# Mutating a nanobody against a Shinella response regulator

The target is a response regulator from Shinella.

Target sequence: MRKVLVVEDEVLIRLTLVDALHEAGFDVLDTGSAEHAIEIINAQTIHLLFTDIQLPGKLTGLDLAHRVFERFPDAGIIVASGRIQPMSTDLPPAAKFFSKPFGFDEIIACFKGMNRP

Starting nanobody, numbered sequentially along the chain: QVQLQESGGGLVQAGGSLRLSCAASGTTVSDVVMGWYRQAPGKEREFVATIRILGFTNYADSVKGRFTISRDNAKNTVYLQMNSLKPEDTAVYYCAVAENGEYISGGRYDYWGQGTQVTVSS

Predicted structure:
Amino acid sequence: MRKVLVVEDEVLIRLTLVDALHEAGFDVLDTGSAEHAIEIINAQTIHLLFTDIQLPGKLTGLDLAHRVFERFPDAGIIVASGRIQPMSTDLPPAAKFFSKPFGFDEIIACFKGMNRP
Amino acid sequence: QVQLQESGGGLVQAGGSLRLSCAASGTTVSDVVMGWYRQAPGKEREFVATIRILGFTNYADSVKGRFTISRDNAKNTVYLQMNSLKPEDTAVYYCAVAENGEYISGGRYDYWGQGTQVTVSS
């Protein structure tokens, strides 16, 4: 069962996405900050990351995405933002970008297409 | 209160090297996104390089492989090592800070230095 880390500081968006991913058959971890997400990935393996760019604290979802890629090069990565579209060179290789608002079905479909055995 | 002072510019022959420095005060260089931009006469300011809080770097295609951004946290200073310089690299070089780490390469920076001139003769 593939493990998804969901990083989103807006609680309603985060918990709704977590519920949708659970229903789609993923094992899901979640947090509201990049700093806590880094503690999580230091303690366990993840296969998929969803992160918002805008997060509380010093680190953003872009920083987190690069750290996840560095630690788990085969992990699937989705980065989302409401106002900023990063250049492709701001993202780790093969990461996908979604502008807000997004459909949860789109996120789920994207993850199902990533790192297939 | 953030102040940036560039230094290390000058006149250099094509193929030569220069190292630019950006001394920062009012912020800690390891807590912010730092960048270098340049502006040639009659052209718009263009992105050169950035270094993010966790040390990830990005470069404009025109300088990739020739320029290296780095930082020295003990001196609170960011550097731009410029090798294999070309006349097209002639410009005023600016150091910049984004305190909000959500800014991206080529995005908006909060504070700018006054610039240092680099002139590359053929």

All structures and binding effects here are computed predictions, not laboratory measurements.

## 1. L54F

L54F versus the starting design: the predicted advantage goes to the starting design. Binder L54, in CDR2, rests against target L59, D63 and R67. With phenylalanine there, the nanobody cannot be placed reliably, so no new contacts can be read. The ring may be too bulky for the site. L54 stays.

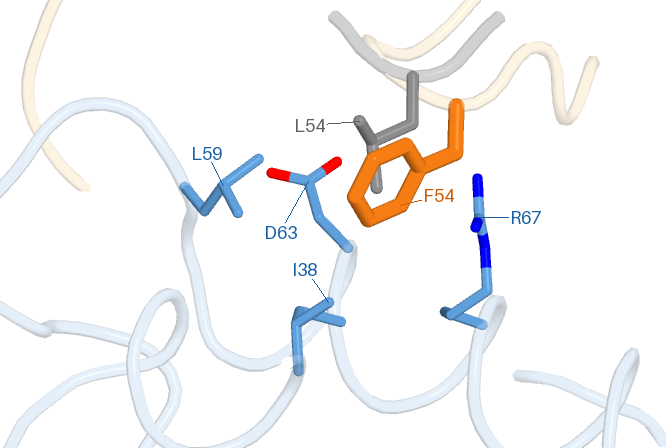
L54F near target I38, L59, D63 and R67, with the old side chain gray, the new one orange and target residues blue. Throughout, dashed lines are the polar contacts of just the one model drawn; the text follows the consensus of the predictions, so the two can differ.

## 2. E102T and R108E

Incorporating E102T and R108E is predicted to boost affinity, and both CDR3 mutations are kept. Binder E102 hydrogen-bonds to target Q54 and packs against Q54 and I84, while T102 retains only the Q54 packing. Neither residue at binder position 108 makes steady contact. Elsewhere, binder N58 gains a hydrogen bond to the backbone of target T89. That bond may help, but neither mutation can be credited alone.

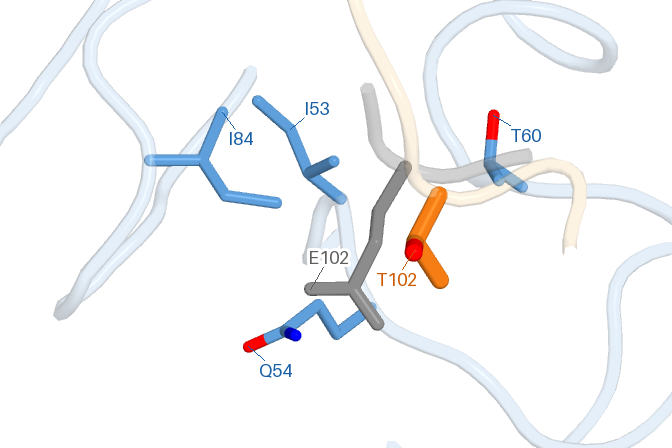
E102T with target I53, Q54, T60 and I84.

## 3. L54F

In simulations of the complex, L54F on the updated background is predicted to bind less favorably than the best design so far. This time the contacts are readable: phenylalanine keeps target L59 and D63 and reaches I38, but gives up R67. Binder F56 also loses target R67, suggesting that the larger side chain disturbs how CDR2 sits on the helix. Leucine is retained.

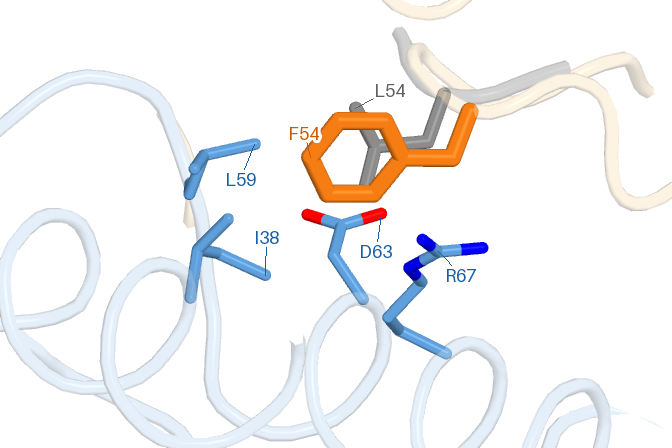
L54F with target I38, L59, D63 and R67.

## 4. V33T and Y103G

The modelled interaction of the V33T and Y103G mutant gains strength over the best design so far, and both mutations carry forward. Neither binder position 33 (CDR1) nor 103 (CDR3) steadily touches the target, before or after. Binder E108 now meets target I84, while binder N58 loses a hydrogen bond to target T89 but keeps its bond to the backbone. Glycine might let CDR3 settle differently, though the contacts do not clearly explain the gain.

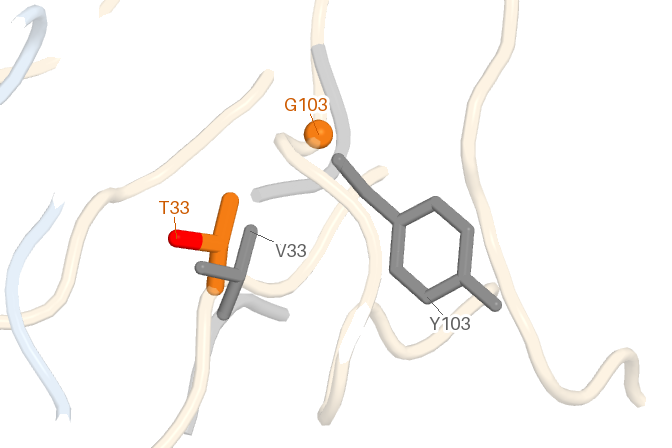
V33T and Y103G, with no target residue near enough to draw.

## 5. I104F

I104F versus the best design so far: predicted binding favors the existing design. Binder I104, in CDR3, lies against target P86 and D90. Phenylalanine keeps these and adds target L62 and I84, and binder N58 regains its lost bond to target T89. However, binder T102 loses target I84. The ring may crowd its neighbor out, so touching more of the target need not mean fitting better. I104 stays.

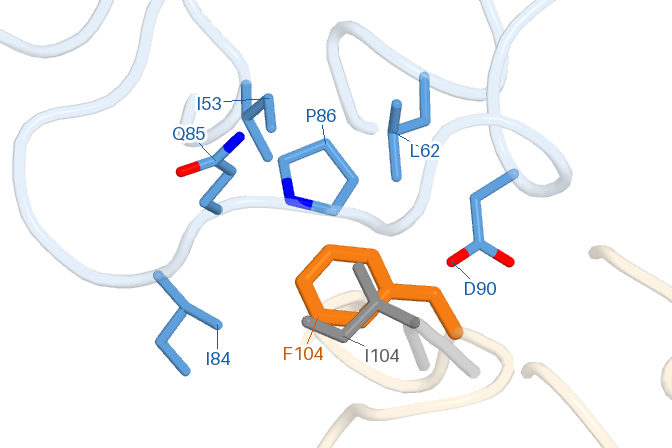
I104F among target I53, L62, I84, Q85, P86 and D90.

## 6. N58K and T102Y

Incorporating N58K and T102Y is expected to reduce affinity, so both are dropped. In CDR2, binder K58 still hydrogen-bonds to target T89, though no longer to its backbone, and adds a salt bridge with D90. Binder Y102 keeps threonine's packing against target I53, Q54 and I84 and adds a hydrogen bond to Q54. Meanwhile, binder I104 loses target P86 and binder E108 loses target I84. The new polar contacts may not repay that lost packing.

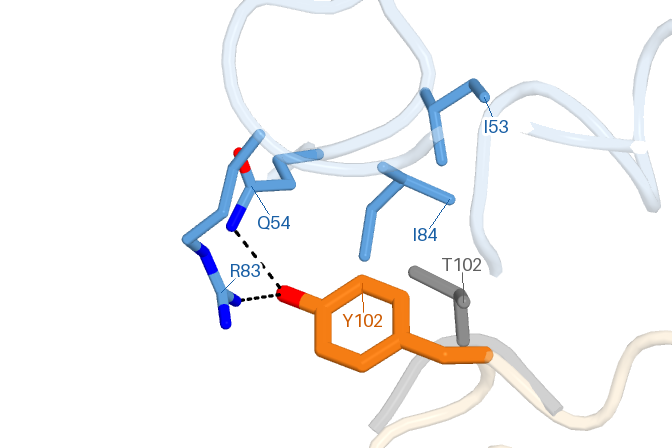
T102Y with target I53, Q54, R83 and I84.

## 7. R52E and I104L

In simulations, the R52E and I104L mutant is predicted to bind far less favorably than the best design so far, and it is discarded. Binder R52, in CDR2, hydrogen-bonds to target T60, leans on L62 and forms a salt bridge with D63, while binder I104 touches target P86 and D90. The mutant has no dependable placement to compare. Glutamate could be repelled by target D63, but the leucine may also contribute.

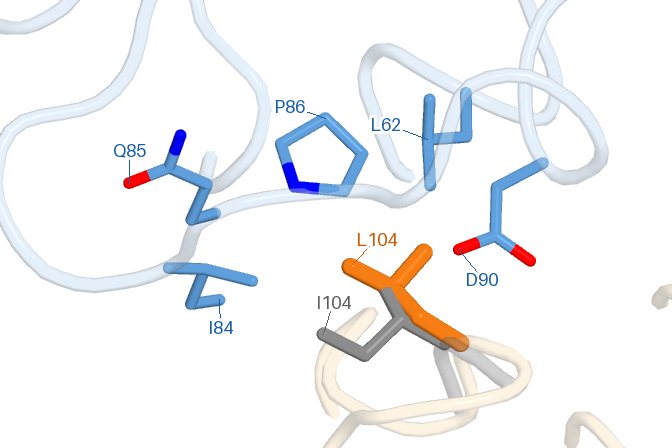
I104L with target L62, I84, Q85, P86 and D90.

## 8. R52I

The computed interaction of the R52I mutant keeps about the strength of the best design so far. Isoleucine trades arginine's contacts with target T60, L62 and D63 for simple packing against D63. The backbones of binder I53 and L54 now hydrogen-bond to that aspartate, and binder N58 adds a bond to target T89, perhaps compensating for the salt bridge. Binder I53 loses target K58, and binder E108 loses target I84. With no net gain, R52 stays.

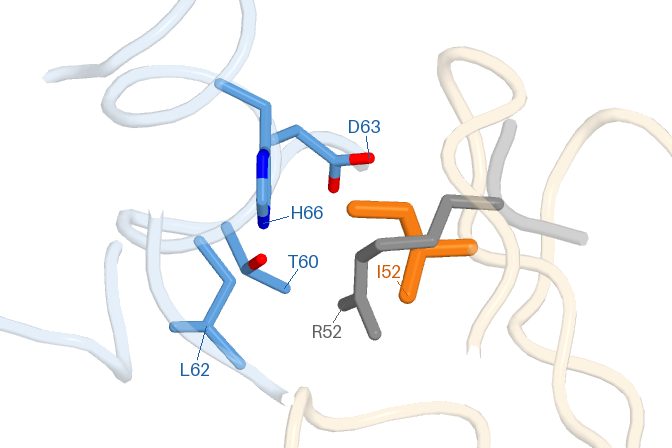
R52I beside target T60, L62, D63 and H66.

## 9. L54Y

L54Y versus the best design so far: a large predicted advantage to the existing design, which stands. Leucine's packing against target L59, D63 and R67 gives way to a complex too uncertain to interpret. Together with the phenylalanine mutants, this suggests that the site accommodates aromatic rings poorly.

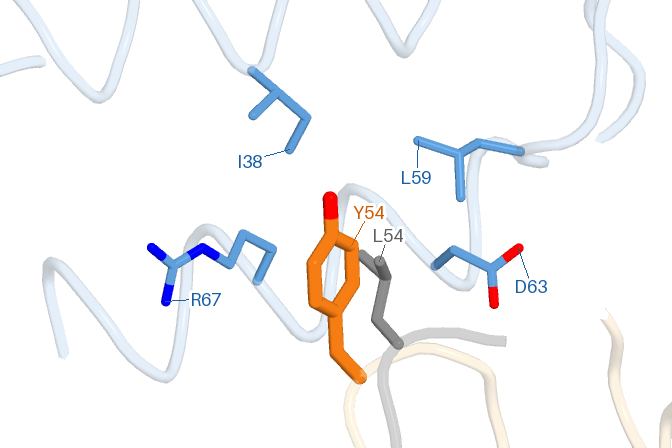
L54Y with target I38, L59, D63 and R67.

## 10. T102Y and I104T

Incorporating T102Y and I104T is predicted to lower affinity, and neither is kept. Binder Y102 holds target Q54 and I84 but exchanges target I53 for T60. The smaller, more polar binder T104 keeps target D90 and loses P86. Binder E108 loses target I84, although binder N58 gains a hydrogen bond to target D90. Weaker nonpolar packing by CDR3 is a plausible cause, with either mutation possibly responsible.

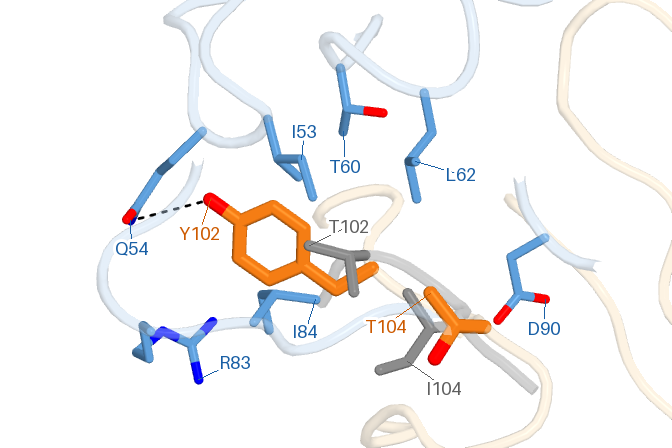
T102Y and I104T with target I53, Q54, T60, L62, R83, I84 and D90.

## 11. F56T and T102S

In the simulated complex, the F56T and T102S mutant is computed to bind much less favorably than the best design so far. Binder F56, in CDR2, spans H66, R67 and E70 on the target helix, whereas threonine reaches only H66. Binder T102 packs against target I53, Q54 and I84, whereas serine just grazes I84. Binder E108 also loses target I84. Shrinking both side chains probably leaves these surfaces poorly covered. Both mutations are dropped.

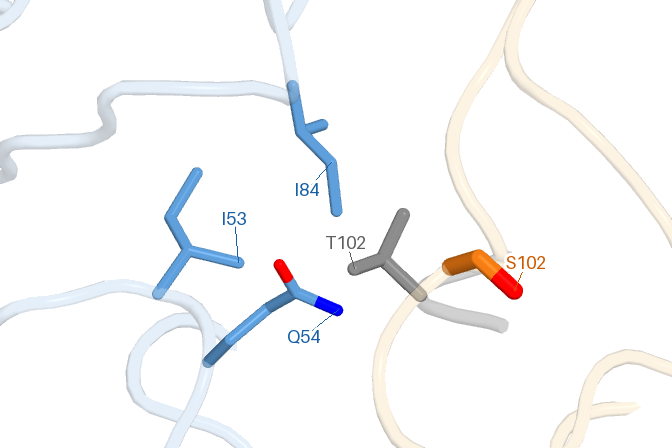
T102S with target I53, Q54 and I84.

## 12. T102I

The modelled interaction of the T102I mutant gains strength over the best design so far, and I102 is adopted. Isoleucine preserves the contacts with target I53, Q54 and I84 and extends to L62. It is branched like threonine but larger and nonpolar, which likely suits this mostly hydrophobic patch. The gain comes even though binder R52 loses its hydrogen bond to target T60 and binder I104 loses target P86.

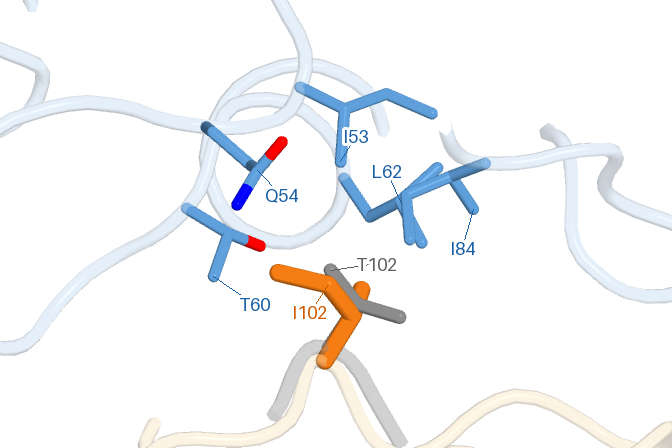
T102I among target I53, Q54, T60, L62 and I84.

## 13. F56Y and N58K

F56Y with N58K versus the best design so far: the existing design has the predicted advantage and is retained. Binder Y56 keeps target H66 but loses R67 and E70. Binder K58 replaces asparagine's bond to the target T89 backbone with other T89 contacts and a salt bridge to D90. Reduced helix coverage may outweigh the charge pair, although the two mutations are not separated.

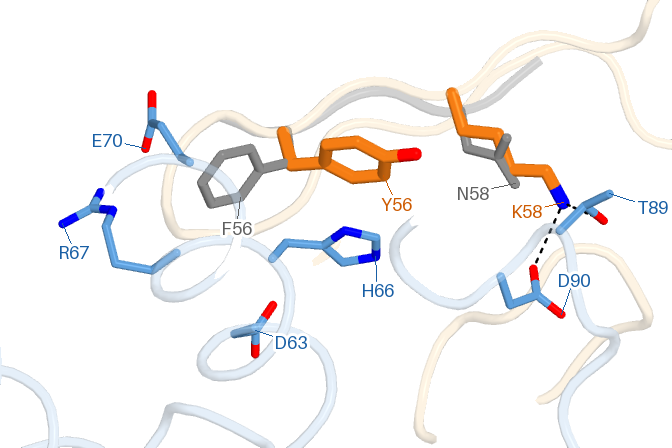
F56Y and N58K with target D63, H66, R67, E70, T89 and D90.

## 14. L54T

Incorporating L54T is expected to reduce affinity sharply, so L54 stays. Threonine still touches target D63 and R67 but misses the hydrophobic L59. The losses spread along CDR2: binder I53 leaves target K58, and binder F56 leaves target R67 and E70. Since both larger rings and this smaller polar residue fare worse, leucine's size and shape appear to seat the loop.

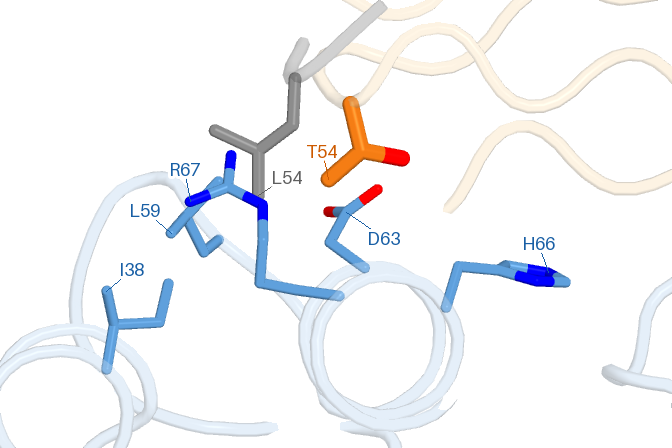
L54T with target I38, L59, D63, H66 and R67.

## 15. E108D

In simulations, the E108D mutant is predicted to bind more favorably than the best design so far, and it is carried forward. By now binder E108 forms a salt bridge with target R83 and packs against I84, and aspartate does the same. The difference lies at binder I104, which gains contact with target I84. The shorter acid may draw CDR3 closer while preserving the charge pair.

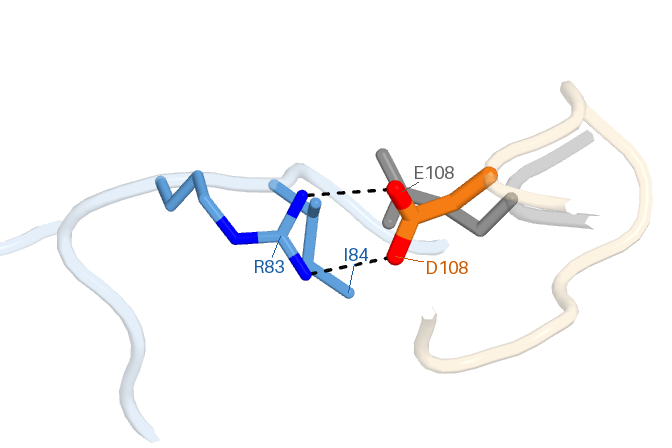
E108D beside target R83 and I84.

## 16. R52H and L54Q

The computed interaction of the R52H and L54Q mutant is far weaker than that of the best design so far, and neither mutation is kept. Binder R52 engages target L62 and D63, and binder L54 meets target L59, D63 and R67. The mutant yields no trustworthy arrangement. Polar glutamine is a reasonable suspect given the other results at binder position 54, but histidine's share is unknown.

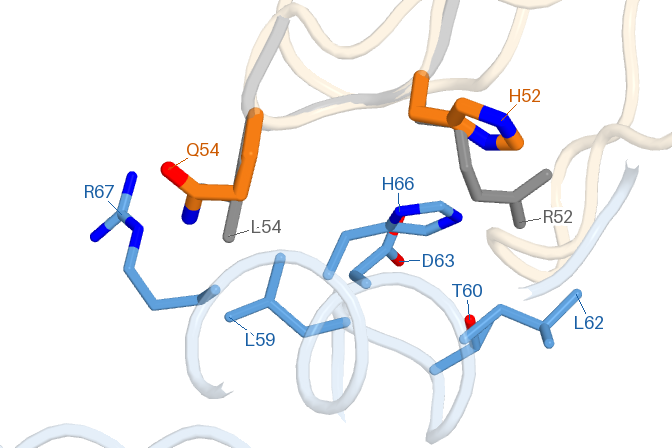
R52H and L54Q laid onto the earlier design's pose, with target L59, T60, L62, D63, H66 and R67.

## The resulting design

The best design overall is mutant 15, which differs from the start by V33T, E102I, Y103G and R108D. It is predicted to bind far better than the starting nanobody, with a confidently modelled interface.

Final sequence: QVQLQESGGGLVQAGGSLRLSCAASGTTVSDVTMGWYRQAPGKEREFVATIRILGFTNYADSVKGRFTISRDNAKNTVYLQMNSLKPEDTAVYYCAVAENGIGISGGDYDYWGQGTQVTVSS

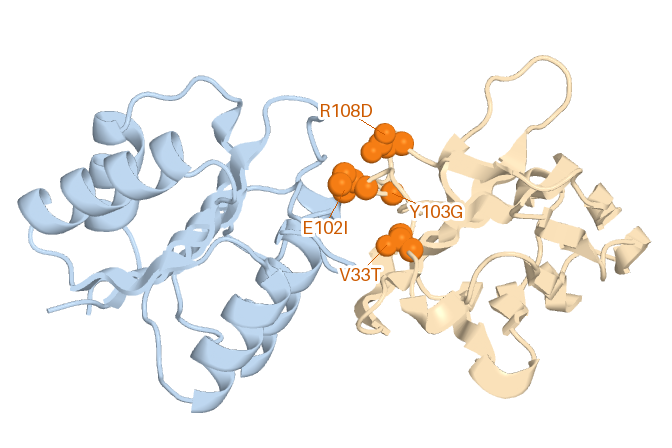
The whole final complex, with the target pale blue, the binder pale orange and side chains that differ from the start as orange spheres.

## What this target wants from a binder

In CDR2, the predictions favor leucine at 54 against target L59, D63 and R67, and phenylalanine at 56 across target H66, R67 and E70, though 56 changes only in double mutants. Binder R52 pairs with target D63, yet isoleucine does about as well. Binder N58 hydrogen-bonds to target T89 and D90. Three unmutated binder residues complete these contacts: D31 pairs with target K58, I53 covers target K58 and L59, and S105 in CDR3 hydrogen-bonds to target D90.

Elsewhere in CDR3, the predictions favor isoleucine at 102 for the patch around target I53, L62 and I84, isoleucine at 104 against target I84 and D90, and a short acid at 108 facing target R83. Binder T33 and G103 are favored as a pair, without direct contact.

The predictions argue against phenylalanine, tyrosine or threonine at binder position 54, and phenylalanine at 104. Less certainly, because the evidence comes from double mutants, they disfavor glutamate or histidine at 52, lysine at 58, and tyrosine or serine at 102. Overall, they favor well-fitted nonpolar packing over extra polar contacts gained at its expense.